The target is a peptidase A2 domain-containing protein from the Microgenomates group.

Target sequence: MIYQYLDLQGNADTKFATYPLIPTLLLYKHQLIKTPIRGLIDSGAQRSYCHMVIGEYLRINFKKKKPVISTAANGTKFKGFLETINLLVSGRKIETPLIFSSQMNPIFPLVLGQEGFFSHFKICFNKSKDEFTVE

Starting binder sequence: RLERLLRKVDRVMARPEVSNYRRTSTIRGGVLDLTLTFDVAGHRYNVIAVIEESWPEQEFDEFPYHLAVVIRDA

Here is the predicted structure of the unmutated complex.
Amino acid sequence: MIYQYLDLQGNADTKFATYPLIPTLLLYKHQLIKTPIRGLIDSGAQRSYCHMVIGEYLRINFKKKKPVISTAANGTKFKGFLETINLLVSGRKIETPLIFSSQMNPIFPLVLGQEGFFSHFKICFNKSKDEFTVE
Amino acid sequence: RLERLLRKVDRVMARPEVSNYRRTSTIRGGVLDLTLTFDVAGHRYNVIAVIEESWPEQEFDEFPYHLAVVIRDA
């Protein structure tokens, strides 16, 4: 599928900075869908991340989970909780392990990285046309 | 535009695999607040969505399509 880069308001063809944002639906267990978030497609992220507030909407019980530590490229340590979500994206349902963290930048509450996203698709970025493809 | 989206959602939910479909929707200022529930293959699904009229057409069209994927793969 072909997507346009979007600004933070979801507009294409804008004077503001644009990002490779893809619309997703999150499904946790078969009985609950909490919706929808534009995910930032980030080839520089080894893992996929989600803001913890979204996990609360999905009714994930973080109190019964052990935290994990993830290290960003700049050496900053992220504390989070690992949970596998079914991600509805680009016409497919994929299993995506997400690290849920309150330390996420609220501007990008879903970051789609190498594991759990890039491993399912062929992704081509064409910033010169402000477009990307997910196949 | 938002009303067309709701008709597409209702059409997807009319599929024979779906039972107990209920929808609550409010459109205000170009924003659709949508809550829906439905049963497929013995499981109850709950969807809460906020959809804006300003969304690109492809994002707008993908929402009902992804609901159809949930029903197909249930």

All structures here are computed, and each substitution's effect is inferred from the predicted interface rather than measured.

## Round 1: Position 70

Val70Phe: a much worse binder, by prediction. The binder's Val70, on its second helix, rests against target Leu88, but with phenylalanine the complex can no longer be modelled with confidence. The ring is probably too large for a site that accommodates valine, so the starting design remains the parent sequence.

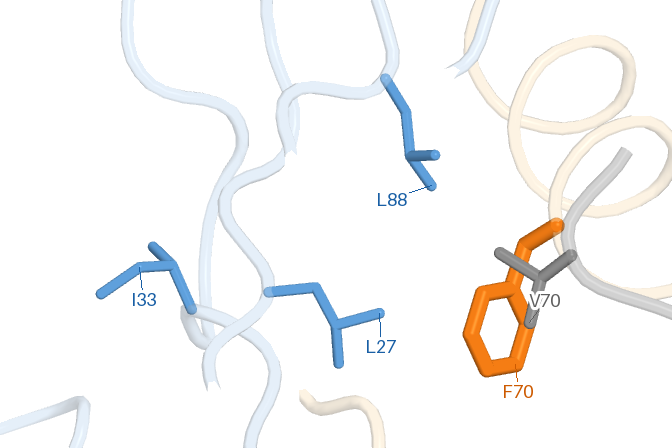
Val70Phe near target Leu27, Ile33 and Leu88, with the old side chain gray, the new one orange and target residues blue. Here and below, any dashes link polar atoms that lie close in one sampled model; the text counts only contacts that most of the models share.

## Round 2: Positions 52 and 66

The binder is changed by Glu52Tyr + His66Phe, and what follows for predicted binding is severe impairment. Binder Glu52, on the third strand, has no consistent target partner, whereas helical His66 contacts target Leu88, Val89 and Gly91 and hydrogen-bonds to the Gly91 backbone. The variant has no reliable placement. Phenylalanine cannot form that bond, but the two substitutions cannot be judged separately.

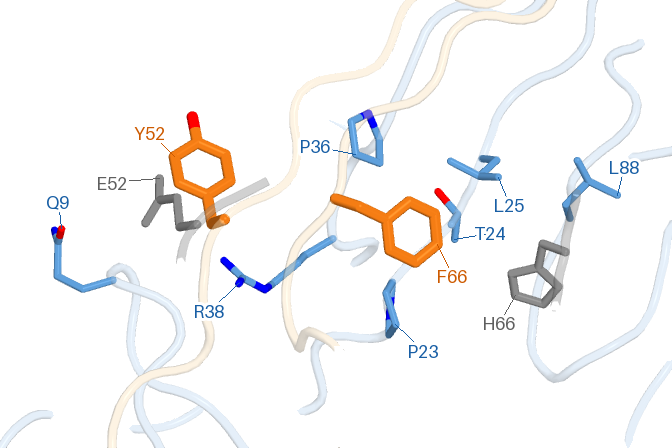
Glu52Tyr + His66Phe laid onto the parent's pose, near target Gln9, Pro23, Leu25, Arg38 and Leu88.

## Round 3: Position 45

The binder bearing Tyr45Asp is predicted to engage the target far less tightly than the parent sequence does. Tyr45, on the binder's third strand, lies against target Leu27 and His30; the aspartate variant finds no dependable binding mode. A short, charged side chain is presumably a poor replacement for a ring covering nonpolar surface.

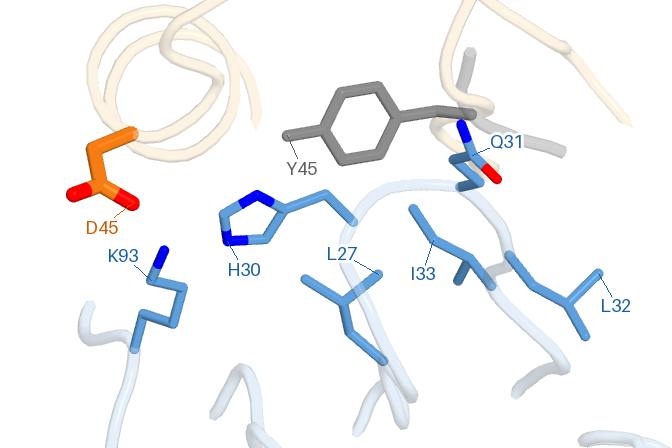
Tyr45Asp laid onto the parent's pose, near target Leu27, His30 and Ile33.

## Round 4: Positions 49 and 58

Checked in silico, Ala49Gly + Gln58Thr looks like a downgrade, and the variant's position on the target is uncertain. Binder Ala49 only grazes target Thr35 and Pro36, while helical Gln58 contacts target Tyr3 and hydrogen-bonds to the Ile2 backbone. Glycine may loosen the strand, or threonine may fall short of glutamine's reach.

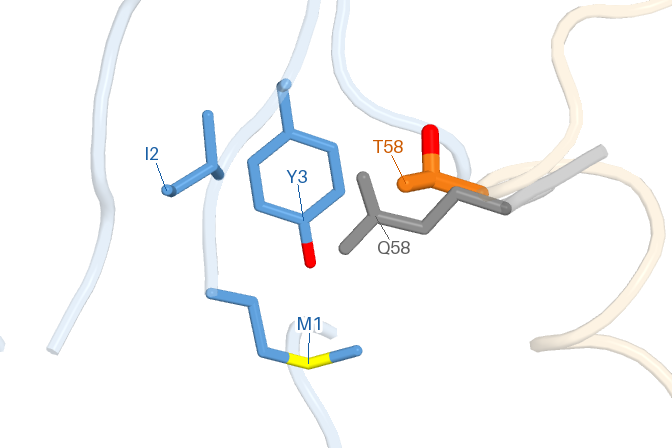
Gln58Thr beside target Met1, Ile2 and Tyr3.

## Round 5: Position 66

His66Gly: a far worse predicted binder. Glycine removes the side chain that meets target Leu88, Val89 and Gly91, and no convincing complex emerges. Besides leaving a gap, glycine's flexibility may destabilize the binder's helix.

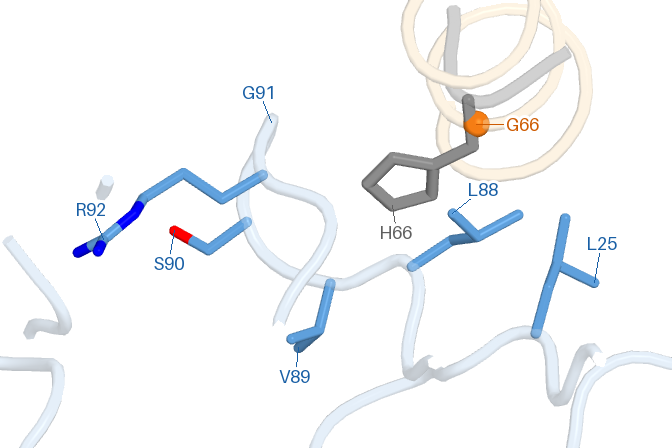
His66Gly near target Leu25, Leu88, Val89 and Gly91.

## Round 6: Position 48

The substitution is Ile48Glu, and the computed consequence is enhanced binding. Ile48, on the binder's third strand, forms backbone hydrogen bonds with target Ile33 and Thr35 and leans on Lys34. Glu48 retains only the Thr35 bond, so the contacts do not explain the gain, although an acid may suit the positive charge nearby. This variant becomes the parent sequence.

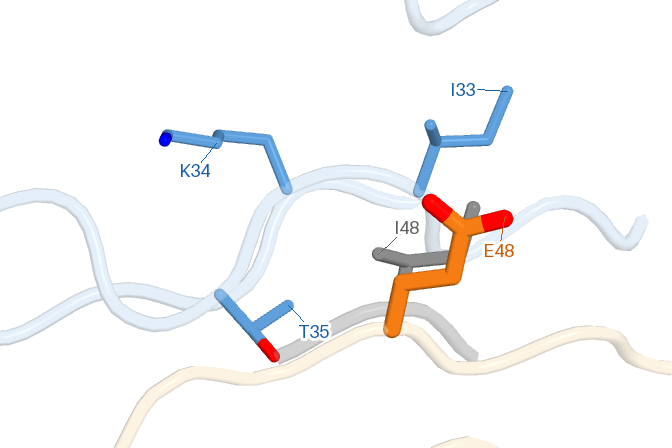
Ile48Glu beside target Ile33, Lys34 and Thr35.

## Round 7: Position 66

With His66Asn, the binder is expected to hold the target much more weakly than the parent sequence does. Binder His66 now touches target Leu25 as well as Leu88, Val89 and Gly91, and still bonds to the Gly91 backbone. The asparagine variant cannot be placed reliably, suggesting that polarity alone does not replace the ring.

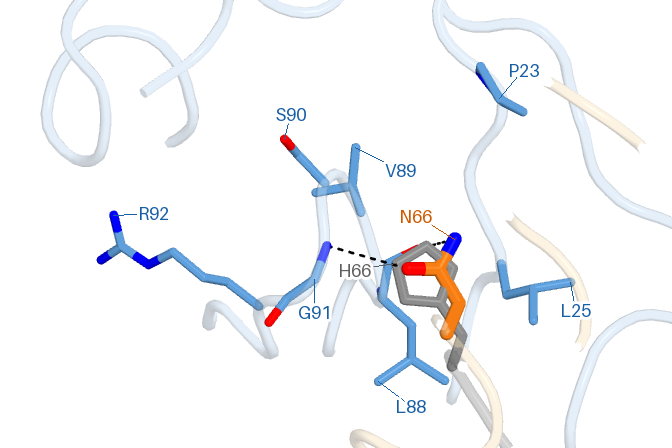
His66Asn near target Leu25, Leu88, Val89 and Gly91.

## Round 8: Positions 62 and 66

In silico, Glu62His + His66Gly looks like a major downgrade. Glu62, on the binder's helix, normally rests against target Tyr3 and hydrogen-bonds to it, but the variant's docking is unresolved. Because His66Gly was already very damaging alone, this round says little about position 62.

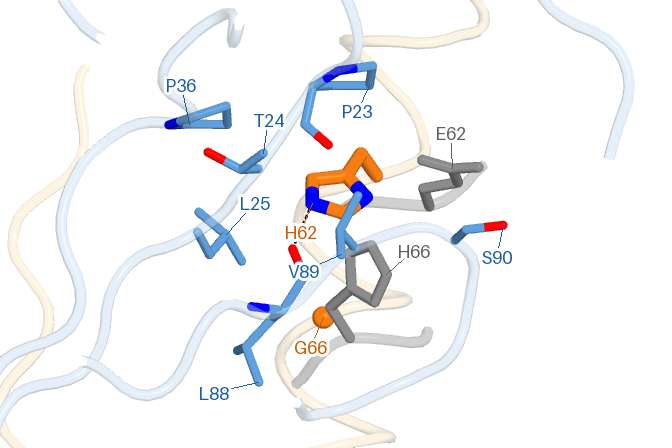
Glu62His + His66Gly near target Pro23, Leu25, Leu88 and Val89.

## Round 9: Position 56

Pro56Asn: a better binder, as modelled. In the loop before the binder's second helix, proline's contact with target Leu6 gives way to a hydrogen bond from Asn56 to the target's Gly10 backbone. The binder's strand also adjusts: Asn46 gains a backbone bond with target His30, and Glu48 exchanges its backbone partner, Thr35, for Lys34. Both the new polar contact and a freer loop may contribute. Asn56 joins the parent sequence.

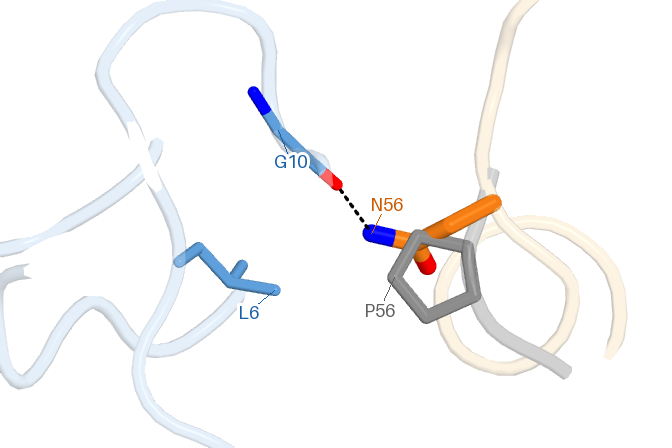
Pro56Asn beside target Leu6 and Gly10.

## Round 10: Position 66

His66Asn is applied to the updated parent sequence, and predicted binding is severely impaired. This time the contacts can be read: binder Asn66 still touches target Leu25 and Leu88 but loses Val89 and the hydrogen bond to Gly91. Histidine appears to supply a combination of bulk and bonding geometry that asparagine lacks.

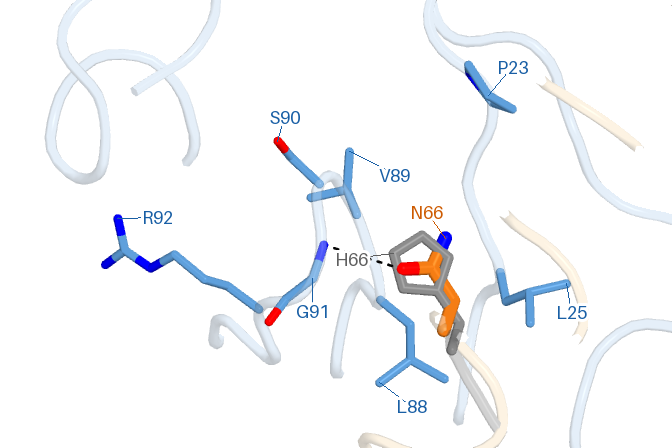
His66Asn among target Leu25, Leu88, Val89 and Gly91.

## Round 11: Position 73

The binder bearing Asp73Glu is predicted to engage the target about as tightly as the parent sequence does. At the end of the binder's helix, the longer glutamate lies against target Lys93, which aspartate only brushes. Binder Glu48 also gains a salt bridge with target Lys34, while Trp55 and Glu59 lose contact with target Thr35 and Pro36, respectively. These changes may offset one another, and the parent is retained.

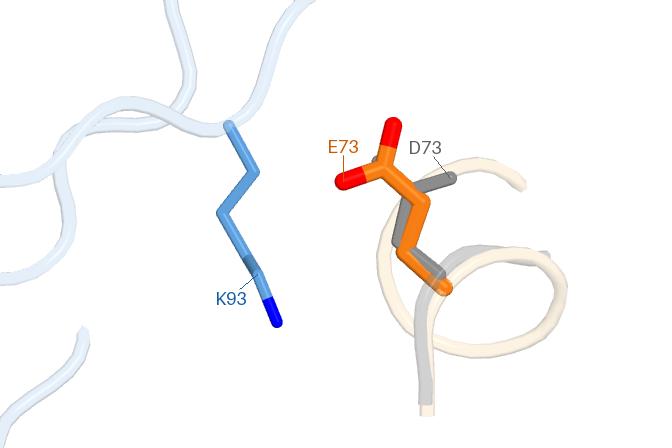
Asp73Glu beside target Lys93.

## Round 12: Position 69

Checked computationally, Val69His looks like a steep downgrade. The binder's helical Val69 nestles against target Leu88, Gly91 and Arg92, whereas the histidine variant yields no trustworthy arrangement. A larger, polar ring probably fits this close contact poorly.

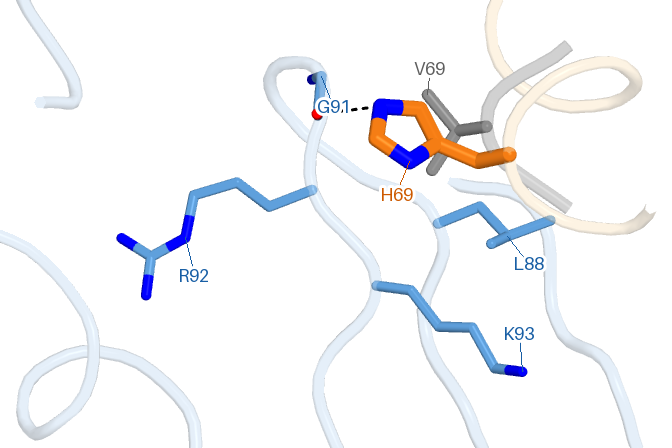
Val69His near target Leu88, Gly91, Arg92 and Lys93.

## Round 13: Positions 65 and 73

Tyr65Leu + Asp73Glu: a better predicted binder. Leu65, on the binder's helix, keeps tyrosine's contact with target Gly91, while binder Glu73 and Val69 both reach target Lys93. Since Asp73Glu alone made little difference to this same parent, leucine is the likely source of the gain, alone or in concert with glutamate. Its smaller side chain may let the helix settle better. Both substitutions enter the parent sequence.

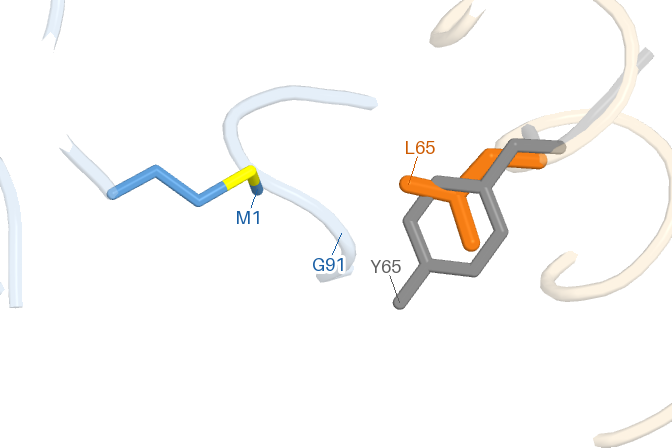
Tyr65Leu beside target Met1 and Gly91.

## Round 14: Position 48

The binder is changed by Glu48Pro, and the modelled result is a large loss of binding. In the current parent, binder Glu48 forms a salt bridge with target Arg59; proline instead rests against target Lys34. Proline lacks a backbone NH and fits strands poorly, so distortion of the strand may matter more than the lost charge. New hydrogen bonds from binder Asn46 and Glu73 to target Gln31 and Lys93, respectively, do not compensate.

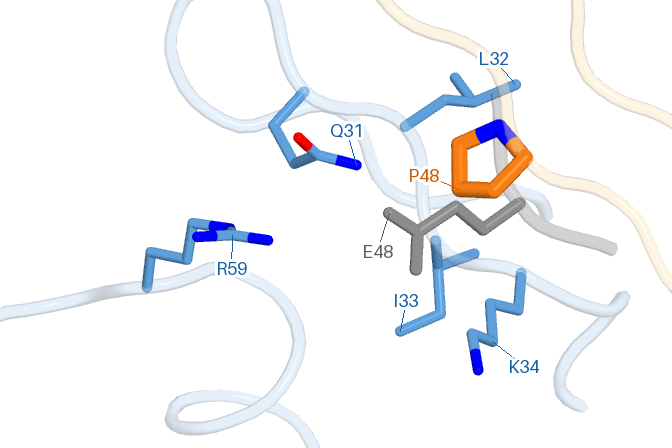
Glu48Pro near target Ile33, Lys34 and Arg59.

## Round 15: Positions 63 and 73

With Phe63Trp + Glu73Asp, the binder is predicted to engage the target far less tightly than the parent sequence does. Binder Phe63, on the helix, spans target Leu25 and Pro36, but tryptophan retains only Leu25, and Asp73 withdraws from target Lys93. The near equivalence of the two acids in round 11 points toward the oversized indole, although Phe63Trp is not tested alone.

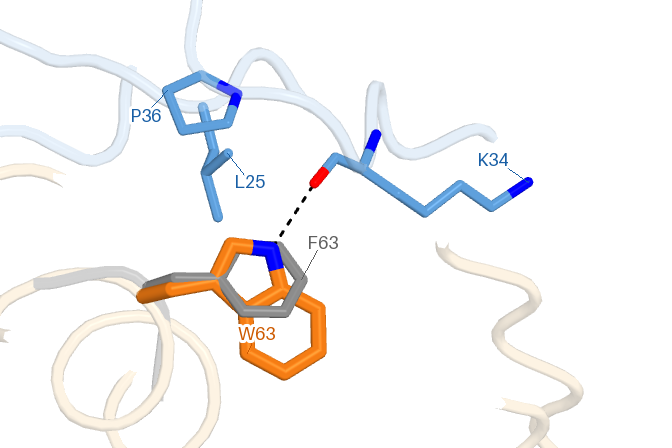
Phe63Trp near target Leu25, Lys34 and Pro36.

## Round 16: Position 67

By computation, Leu67Phe looks like a substantial downgrade. The binder's helical Leu67 makes no regular target contact, while phenylalanine reaches target Leu25. Meanwhile, binder Phe63 loses Leu25, and His66 loses both target Val89 and its hydrogen bond to Gly91. The added ring seems to gain its contact by displacing more valuable neighbours.

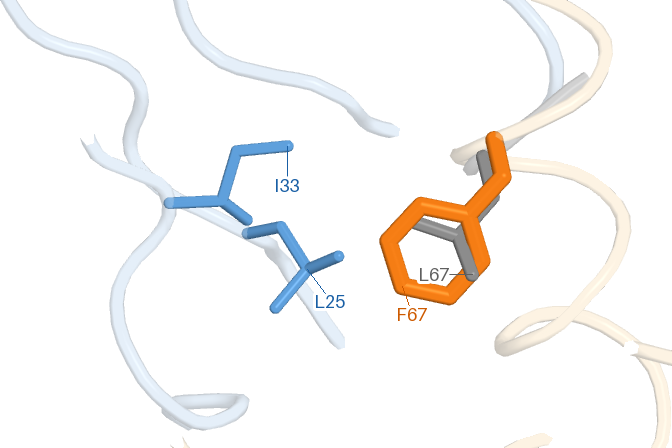
Leu67Phe near target Leu25 and Ile33.

## Round 17: Position 65

Leu65Phe: a worse binder, according to prediction. Either side chain touches target Gly91, but with phenylalanine, binder Val69 loses target Lys93. Together with round 13, this suggests that an aromatic ring at position 65 seats the helix less well than leucine does.

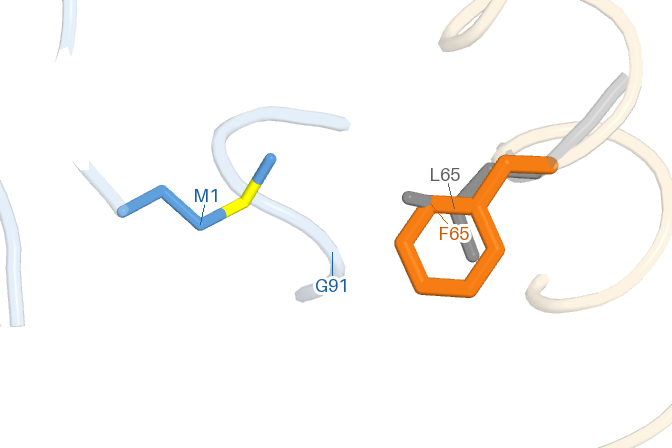
Leu65Phe beside target Met1 and Gly91.

## Round 18: Position 58

The substitution is Gln58Leu, and expected binding falls sharply. Leucine preserves glutamine's contact with target Tyr3, yet binder Val69, farther along the helix, loses target Gly91 and Arg92. The local contacts do not explain this; the helix may shift when a nonpolar side chain replaces the amide.

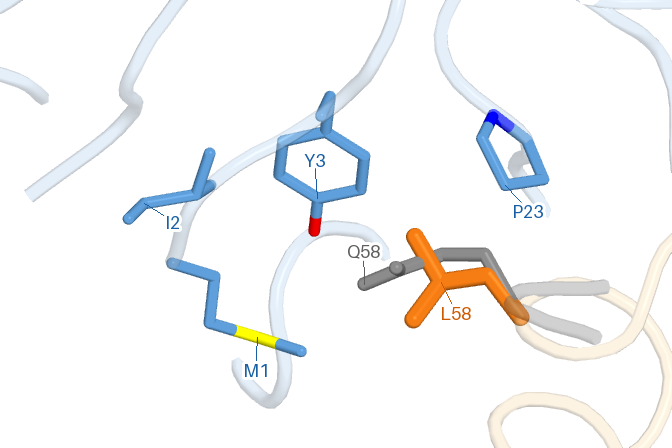
Gln58Leu near target Met1, Ile2, Tyr3 and Pro23.

## Round 19: Position 48

The binder bearing Glu48Val is predicted to engage the target about as tightly as the parent sequence does. Binder Val48 gives up the salt bridge with target Arg59 but forms a backbone hydrogen bond with target Lys34. The salt bridge therefore appears dispensable when a strand-compatible residue takes glutamate's place. The parent keeps Glu48.

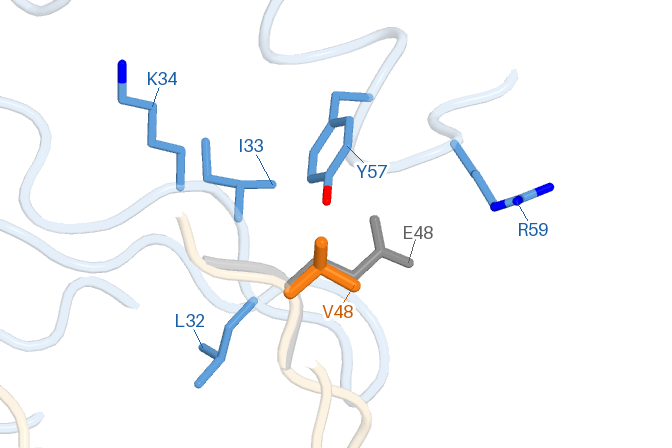
Glu48Val near target Ile33, Lys34 and Arg59.

## What the predictions favor

The best design comes from round 13 and carries Ile48Glu + Pro56Asn + Tyr65Leu + Asp73Glu. Its interface is modelled with confidence, and its predicted binding is far better than that of the starting design.

Final binder sequence: RLERLLRKVDRVMARPEVSNYRRTSTIRGGVLDLTLTFDVAGHRYNVEAVIEESWNEQEFDEFPLHLAVVIREA

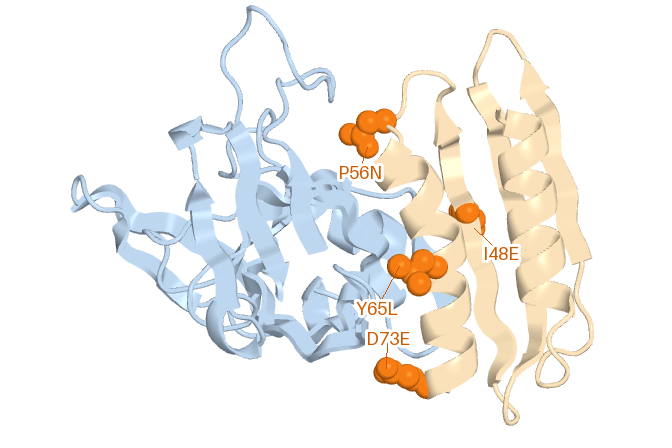
The final complex, with the target pale blue, the binder pale orange and side chains that differ from the start shown as orange spheres.

The binder's second helix carries most of the interface. Against target Leu88 through Lys93, the predictions favor histidine at binder position 66, which combines ring contacts with hydrogen bonds to the target's Ser90 and Gly91 backbone. Around it they favor compact aliphatic residues, with leucine at 65 and valine at 69 and 70, while either acid serves at 73. Binder Phe63 covers target Leu25 and Pro36, and Gln58 and Glu62 supply polar side chains beside target Tyr3. Binder Glu59 pairs with target Arg38, although its importance is untested.

On the binder's third strand, the predictions favor keeping aromatic Tyr45 against target Leu27 and His30, with glutamate or valine at 48. In the following loop, asparagine at 56 offers a hydrogen bond to target Gly10.

The changes to avoid in the binder are larger rings at 65, 67, 69 and 70, and probably at 63, as well as smaller residues at 66, leucine at 58, aspartate at 45 and proline at 48. In these models, the target favors a closely seated helix over added bulk.